Interviewer: The target is a PIN domain-containing protein from Archaea.

Its sequence: MRAVLDTNVFISGIFWKGQASKVISHWKEGKFTLVVSLEIVSEIITVLKDFKIQLPGDMIKEWSDLIVRNSLVVETSEKLNVVRDDQKDNMFIEAAVAGNADYIVSQDNNLLKLKEYRRIKIVSPEDFIGLFE

The starting nanobody: QVQLVESGGGLVQAGGSLRLSCAASGSDSIIGFMGWYRQAPGKQRELVAAITLFDSIYYGDFVKGRFTISRGNAKNTVYLQMNSLSVEDTAVYYCAAIALDPRGKFYAYWGQGTQVTVSS

Folding the sequences together gives this model.
């Protein structure tokens, strides 16, 4: 099973206990394959660097290395305009298509309201965790 | 709103020890990261130590095993045990936190700071 996580699901899973951190734990346990593109990795790193507290540089490096070593990293060539209201969200769909992902895990209503694209299911962290119970 | 309250600063002889405390309070936010930073006069604020909700710990290079960050039994409390203090450790020490509000937004918070002065 392959899944793309939106950036806020990933960031929430790093710092806080909840459904997003359960998704991150399942990934670390090898229960699904995380699909990322370079654009997605770059956004995660940018958000981590953009806090008004200088996070430890070795923390950012540890997460960056963990993602790159333990994910299916894809190159996206097909440019999509599926989410018209927020072009940034299209990169998650583009990565999911390139990686043949089964799911996109998101808390973003613009993505969630699509429900599905090319057999890729768009689900909340809670619904995604429910697949393993 | 999160409020951070530092305590435990003061004057200490070189070679001595201090224990700093930081307590975070706030009804609607969940703390995911807490850390100690310091700022000496004319210098930039720098990381001393940090701890995540999942107990990953990070230190500034200058710490060299002299300081230890720990989580208290009370929720959202962290301590900094500072041993083998030298004059170069004289600074204002700040507590910092990253919190998630109920709407899913991330916020950074700083305490007021506590002065640590190390005499030779």
């Amino acid at each position: 099973m392959r899944a793309v996580l939106d950036t806020n699901v990933f960031i929430s899973g790093i710092f806080w206990k909840g459904q997003a951190s359960k998704v991150i734990s399942h990934w670390k346990e090898g229960k699904f394959t995380l699909v990322v593109s370079l654009e997605i990795v770059s956004e995660i790193i940018t958000v981590l660097k953009d806090f008004k507290i200088q996070l430890p540089g070795d923390m950012i490096k540890e997460w960056s290395d963990l993602i790159v070593r333990n994910s299916l990293v894809v190159e996206t060539s097909e440019k999509l305009n599926v989410v018209r209201d927020d072009q940034k969200d299209n990169m998650f769909i583009e990565a999911a298509v390139a990686g043949n992902a089964d799911y996109i895990v998101s808390q973003d209503n613009n993505l969630l309201k699509l429900k599905e694209y090319r057999r890729i299911k768009i689900v909340s962290p809670e619904d995604f965790i429910g697949l393993f119970e | 709103q999160v409020q951070l309250v530092e305590s435990g600063g003061g004057l200490v002889q070189a070679g001595g020890s201090l224990r700093l405390s930081c307590a975070a309070s706030g009804s609607d936010s969940i703390i995911g990261f807490m850390g100690w930073y310091r700022q000496a006069p004319g210098k930039q604020r720098e990381l001393v130590a940090a701890i995540t909700l999942f107990d990953s710990i990070y230190y500034g290079d200058f710490v060299k095993g002299r300081f230890t960050i720990s989580r208290g039994n009370a929720k959202n409390t962290v301590y900094l045990q500072m041993n083998s203090l030298s004059v170069e450790d004289t600074a204002v020490y700040y507590c910092a936190a990253i919190a998630l509000d109920p709407r899913g937004k991330f916020y950074a918070y700083w305490g007021q700071g506590t002065q640590v002065t190390v005499s030779s």

Designer: All structures and outcomes here are computed predictions, not measurements.

Interviewer: Does swapping the binder's F to Y at position 33, with A to S at position 99, strengthen its hold?

Designer: No, predicted binding stays roughly level, so the start remains the incumbent, our best design so far. In CDR1, the ring keeps target F15, L55 and P56 and adds M59. Binder S99 in CDR3 and S29 settle against target W16, while binder I98 and F106 lose it. The gains and losses may cancel.

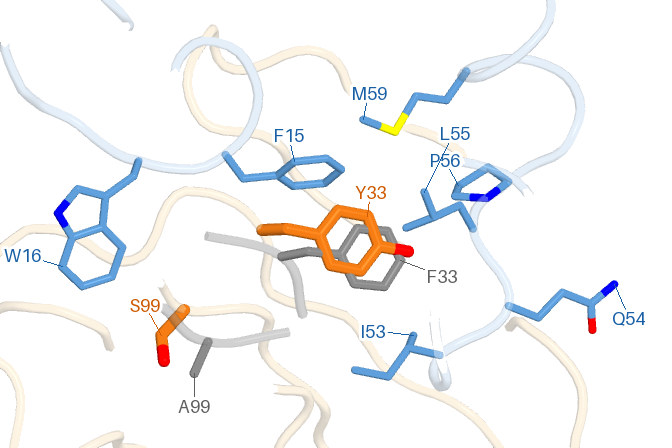
F to Y at position 33 and A to S at position 99, with old side chains gray, new ones orange, and target residues including F15, W16 and M59 blue. Throughout, dashed lines are the polar contacts of just the one model drawn; the text goes by what most predictions agree on, which may be fewer bonds.

Interviewer: Would F to N at position 33 disrupt binding?

Designer: Yes, predicted binding is severely disrupted, and the binder cannot be placed reliably. Small, polar asparagine probably cannot replace a ring against the target's hydrophobic F15, L55 and P56.

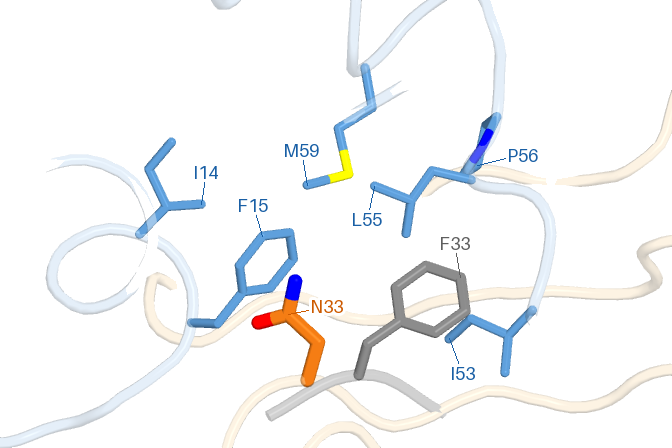
F to N at position 33, near target F15, L55 and P56.

Interviewer: With G to K at position 32, does the binder become less sticky?

Designer: Yes, far less sticky in the prediction, with no dependable arrangement. This CDR1 glycine only grazes target F15 and W16, and there may be no room for a long, charged side chain.

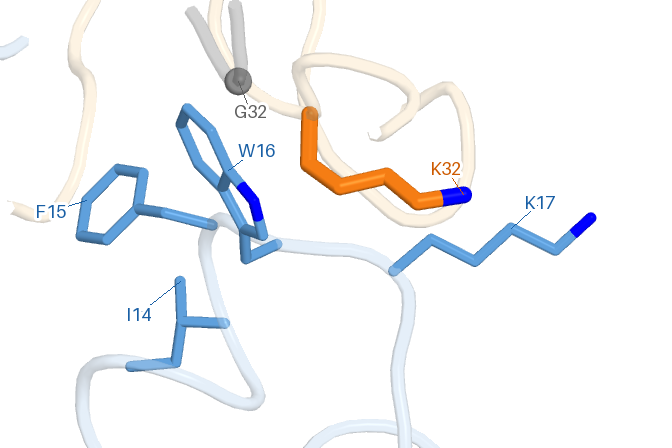
G to K at position 32, near target F15, W16 and K17.

Interviewer: Would G to L at position 32 leave it binding any differently?

Designer: Yes, it is predicted to bind much more weakly, again without a trustworthy placement. Leucine should suit the target's aromatic F15 and W16 chemically, so I suspect size or backbone shape matters more than charge.

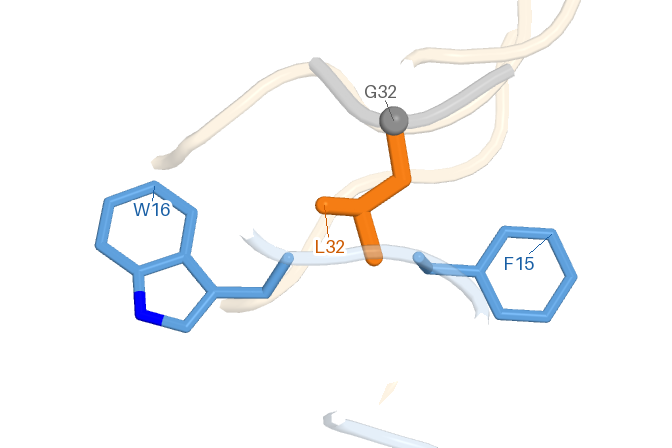
G to L at position 32, near target F15 and W16.

Interviewer: Is binding diminished with Y to D at position 58?

Designer: Yes, predicted binding falls sharply, leaving no clear complex. This CDR2 tyrosine lies against target P56, D58, M59 and E62 and hydrogen-bonds to E62. Aspartate gives up that broad surface and may repel the acidic neighbours.

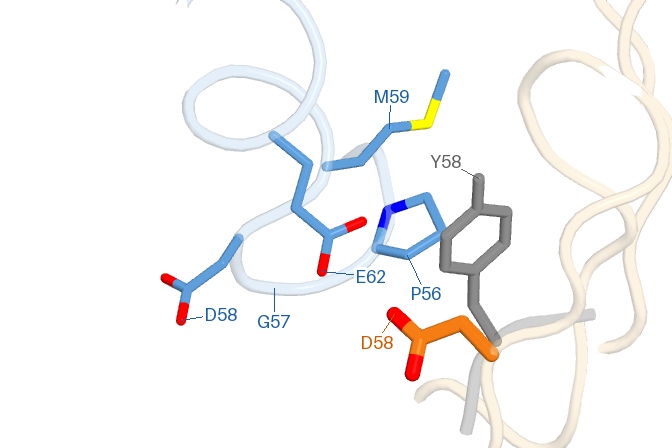
Y to D at position 58, near target P56, D58, M59 and E62.

Interviewer: Does F to Y at position 54, with A to I at position 96, strengthen the hold?

Designer: No, modelled binding gets much weaker and the placement is uncertain. Originally, binder F54 in CDR2 meets target I14, F15 and K17, while binder A96 in CDR3 meets target I53. Either the added hydroxyl or the added bulk could be responsible.

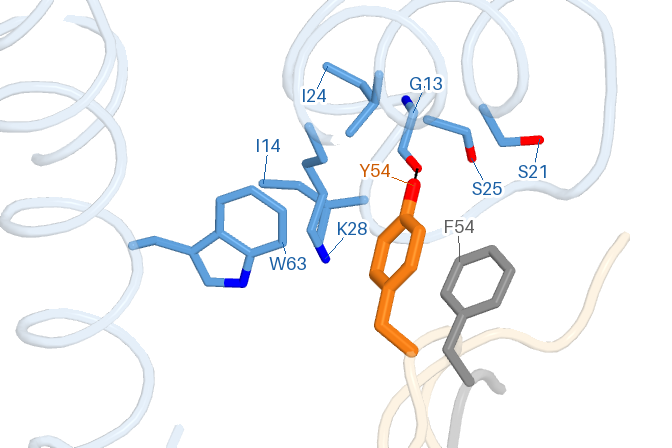
F to Y at position 54, near target I14, S21 and W63.

Interviewer: Would Y to A at position 58, with L to I at position 100, disrupt binding?

Designer: Yes, heavily, in a prediction that offers no reliable structure. Alanine removes the ring over target P56 and M59, while isoleucine reshapes a CDR3 contact with target W16. I suspect the missing ring, but this candidate cannot separate the swaps.

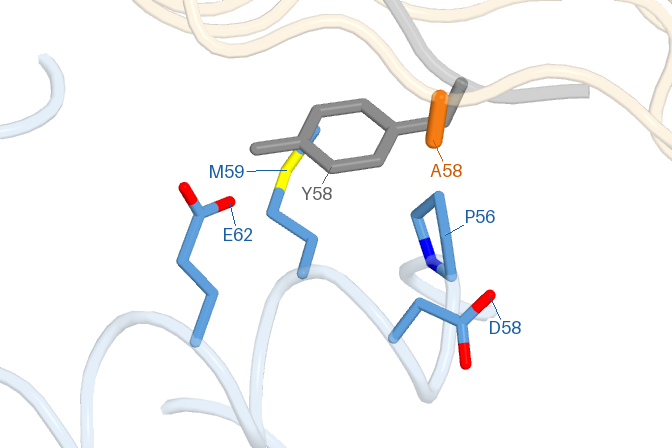
Y to A at position 58, near target P56, M59 and E62.

Interviewer: With G to I at position 32 and F to M at position 106, is the binder less sticky?

Designer: Yes, it is expected to be far less sticky, and its position is unresolved. Methionine replaces a CDR3 ring nestled against target I11, W16 and F51. That may cost something, although the other swaps of binder G32 suggest isoleucine alone could explain the drop.

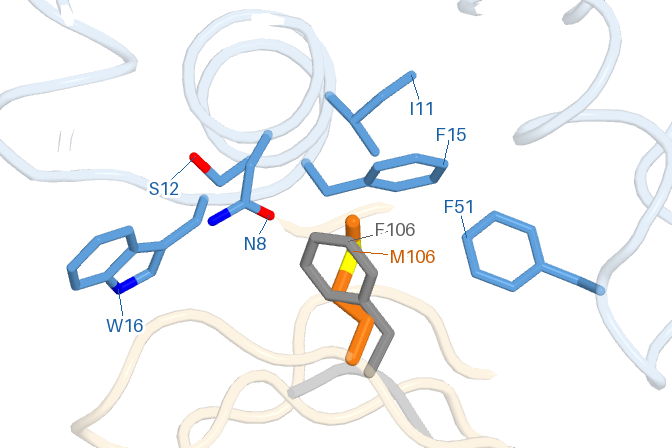
F to M at position 106, near target I11, W16 and F51.

Interviewer: Would A to I at position 96 alone make any difference?

Designer: Yes, predicted binding is much weaker, with no credible fit. Alanine seems to occupy a tight space against target I53. This swap suffices for a large loss, so the effect of its earlier partner, F to Y at position 54, remains unknown.

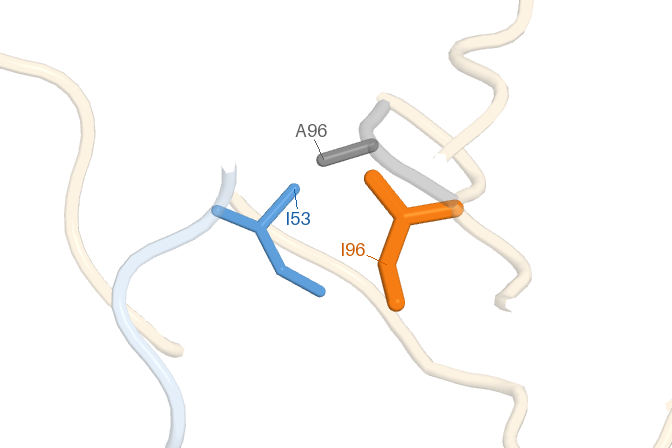
A to I at position 96, beside target I53.

Interviewer: Is binding diminished with L to E at position 53?

Designer: No, predicted binding is enhanced, and this candidate becomes the incumbent. The CDR2 leucine rests against target W16 and K17. Glutamate gives up W16, stays against K17 and gains a hydrogen bond to its backbone. A negative charge may also suit the nearby lysine, though no salt bridge is indicated.

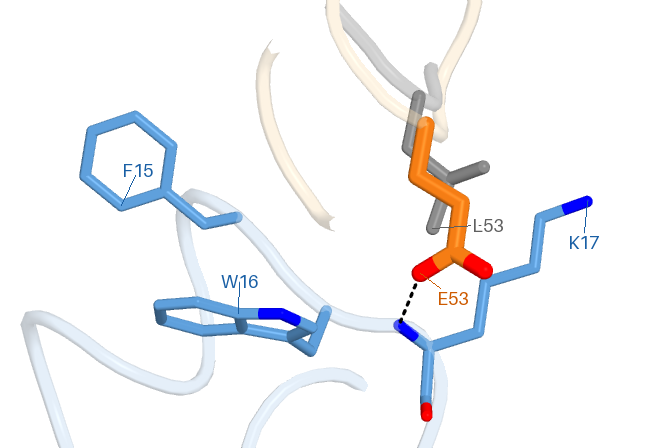
L to E at position 53, near target F15, W16 and K17.

Interviewer: With binder E53 carried forward, does Y to W at position 58 strengthen the hold?

Designer: No, computed binding stays about where it was, so tyrosine stays. Tryptophan keeps target P56 and M59 but loses D58 and the hydrogen bond to E62, while binder I98 loses target F15. An aromatic surface here seems to matter more than that bond.

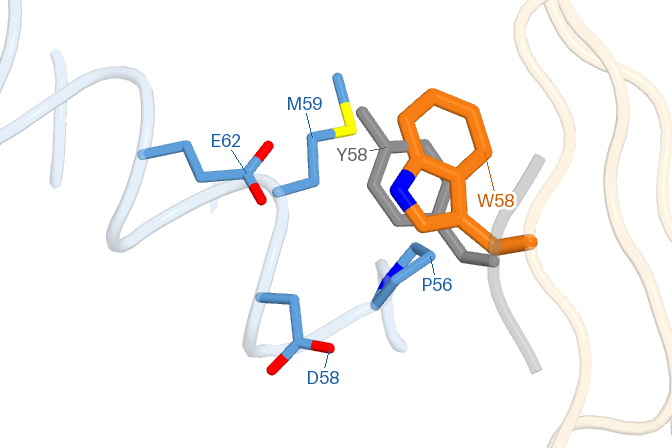
Y to W at position 58, near target P56, M59 and E62.

Interviewer: Would G to W at position 32 disrupt binding?

Designer: Yes, predicted binding suffers badly. Tryptophan reaches target F15 and M59, but the backbone hydrogen bond from binder I30 to target W16 disappears. Binder F33 also loses target F15, and binder Y37 its packing against target Q54. The large ring probably displaces its neighbours.

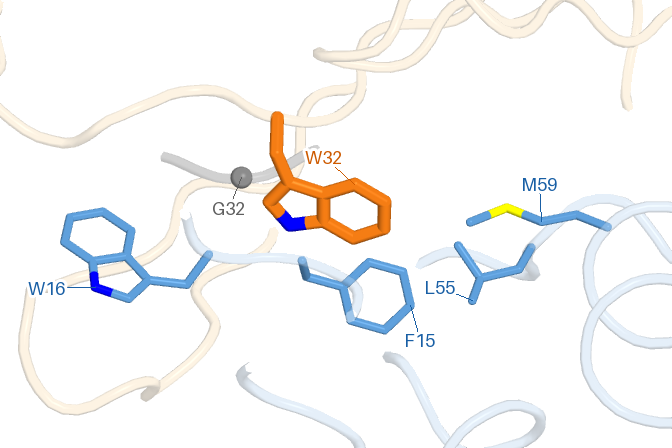
G to W at position 32, near target F15, W16 and M59.

Interviewer: With G to L at position 32, now alongside binder E53, is the binder less sticky?

Designer: Yes, far less sticky as modelled. Leucine presses against target F15 and W16, and binder T52 gains target M59. However, the hydrogen bonds from binder I30 to target W16 and from binder E53 to target K17 both vanish, apparently a poor trade.

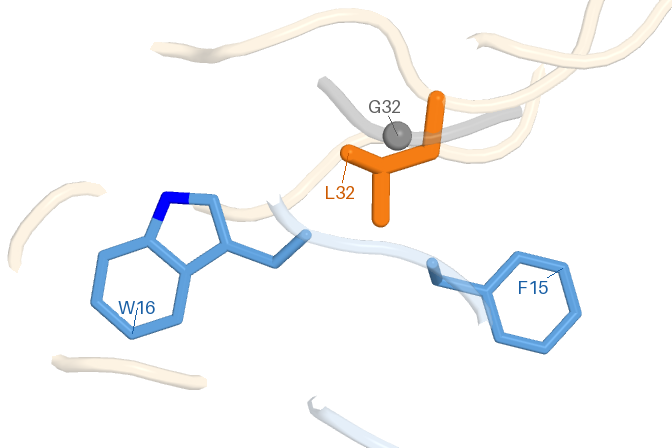
G to L at position 32, beside target F15 and W16.

Interviewer: Would G to M at position 32 bind any differently from the incumbent?

Designer: Yes, much more weakly in the prediction. Methionine contacts target F15 and W16, but the same hydrogen bonds break, and binder I98 loses target F15. Even a flexible side chain seems to prevent the close approach that glycine allows.

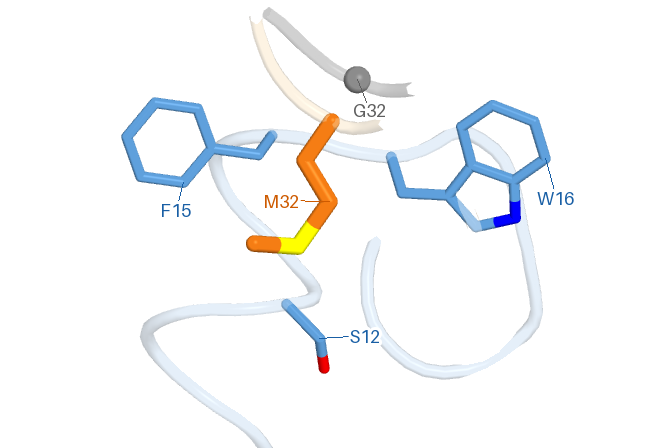
G to M at position 32, near target S12, F15 and W16.

Interviewer: Is binding diminished with A to V at position 99 and A to F at position 108?

Designer: No, predicted binding is about the same, and neither swap is kept. Valine, like alanine, only brushes target W16. Phenylalanine, also in CDR3, keeps target K52 and I53 and adds F51. That gain may be offset as binder I98 loses target F15 and L55, and binder F106 loses target N8.

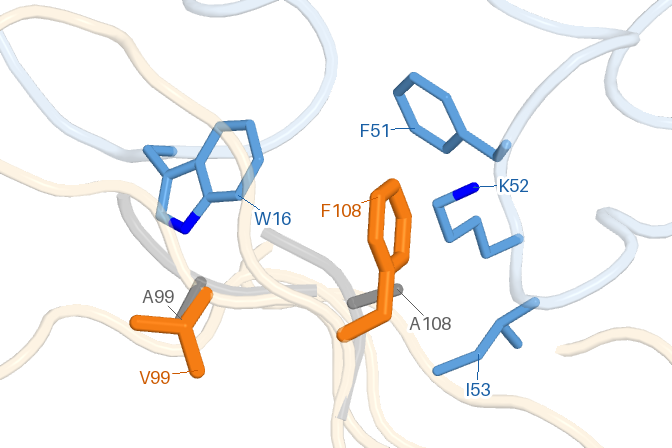
A to V at position 99 and A to F at position 108, near target W16, F51, K52 and I53.

Interviewer: Does F to P at position 54 strengthen the hold?

Designer: No, modelled binding hardly moves, and the incumbent stands. Proline keeps target F15 and W16 but drops I14, K17 and S21, while binder I98 loses target L55. Perhaps in compensation, target F15 gains a contact with binder T52 and a backbone-to-backbone hydrogen bond with binder E53.

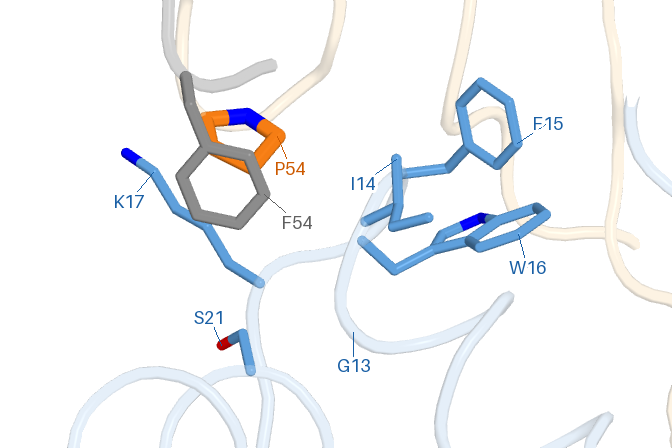
F to P at position 54, near target I14, F15, W16 and K17.

Interviewer: Would F to Y at position 33 alone disrupt the incumbent's binding?

Designer: No, it enhances predicted binding and joins binder E53 in the new incumbent. Both rings touch target F15, L55 and P56, so the contacts don't explain the gain. The earlier candidate with this swap had serine at position 99 and leucine at 53, and either difference could matter.

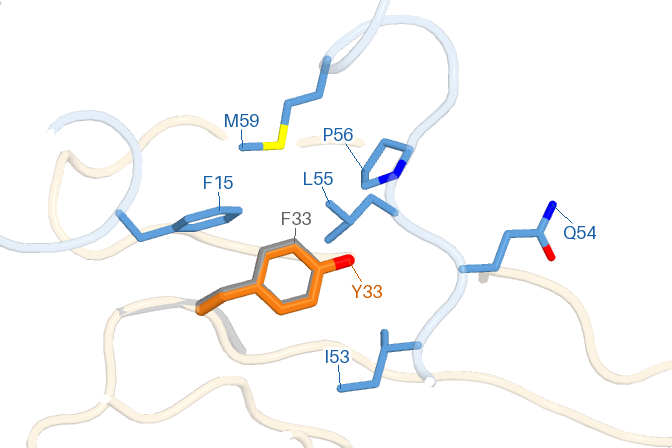
F to Y at position 33, near target F15, L55 and P56.

Interviewer: With F to V at position 54 and L to M at position 100, does the binder become less sticky?

Designer: No, it is predicted to become stickier, and both swaps are kept. Valine lets go of target I14 and S21 but retains F15, W16 and K17. Binder V54 and E53 both gain backbone-to-backbone hydrogen bonds with target F15, which also gains binder T52 and loses binder I98. Methionine keeps leucine's contact with target W16. The smaller valine may let CDR2 draw closer, but neither swap can be credited alone.

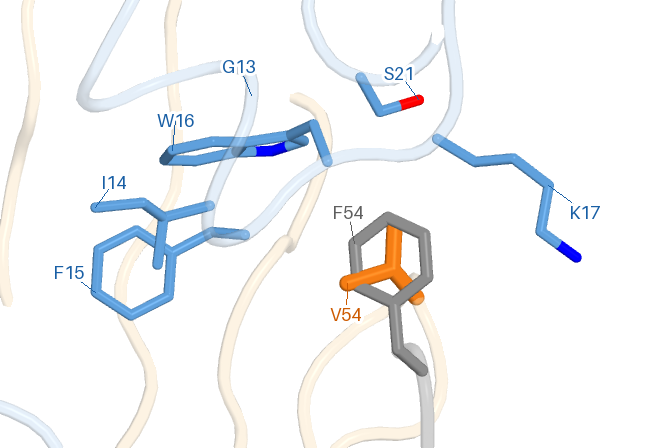
F to V at position 54, near target F15, W16 and K17.

Interviewer: Which design ranks best overall?

Designer: The one carrying Y33, E53, V54 and M100. Its predicted binding is far better than the start's, and its interface is modelled with confidence.

Its sequence: QVQLVESGGGLVQAGGSLRLSCAASGSDSIIGYMGWYRQAPGKQRELVAAITEVDSIYYGDFVKGRFTISRGNAKNTVYLQMNSLSVEDTAVYYCAAIAMDPRGKFYAYWGQGTQVTVSS

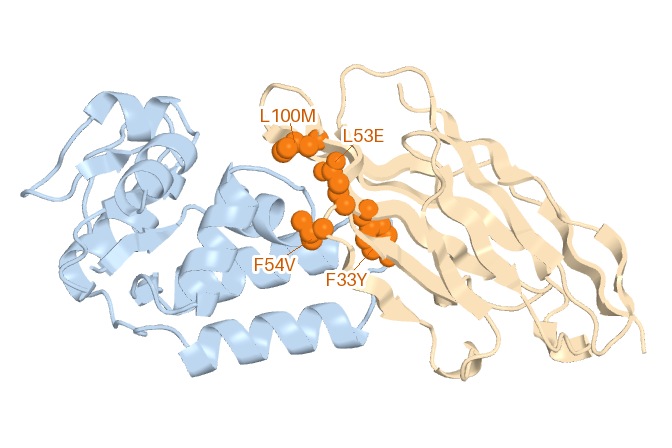
The whole final complex, with the target pale blue, the binder pale orange and side chains that differ from the start as orange spheres.

Interviewer: What does this target want from a binder?

Designer: The predictions favor hydrophobic cover combined with close backbone contact. Aromatic rings suit binder position 33, preferably tyrosine, against target F15, L55 and P56, and binder position 58, tyrosine or tryptophan, against target P56 and M59. Along target F15 to K17, they favor hydrogen bonds from binder positions 30, 53 and 54, with glutamate at 53 and, at least alongside binder M100, valine at 54.

The binder's hydrophobic I98, M100 and F106 gather around target W16. Its framework Y37 and W110 lie against target I53 and hydrogen-bond to the neighbouring backbone, though no candidate varies those two.

Keep glycine at binder position 32 and alanine at 96, and avoid small polar replacements for the rings at 33 and 58. A residue that makes little contact is not always a gap to fill, because added bulk can cost the hydrogen bonds around it.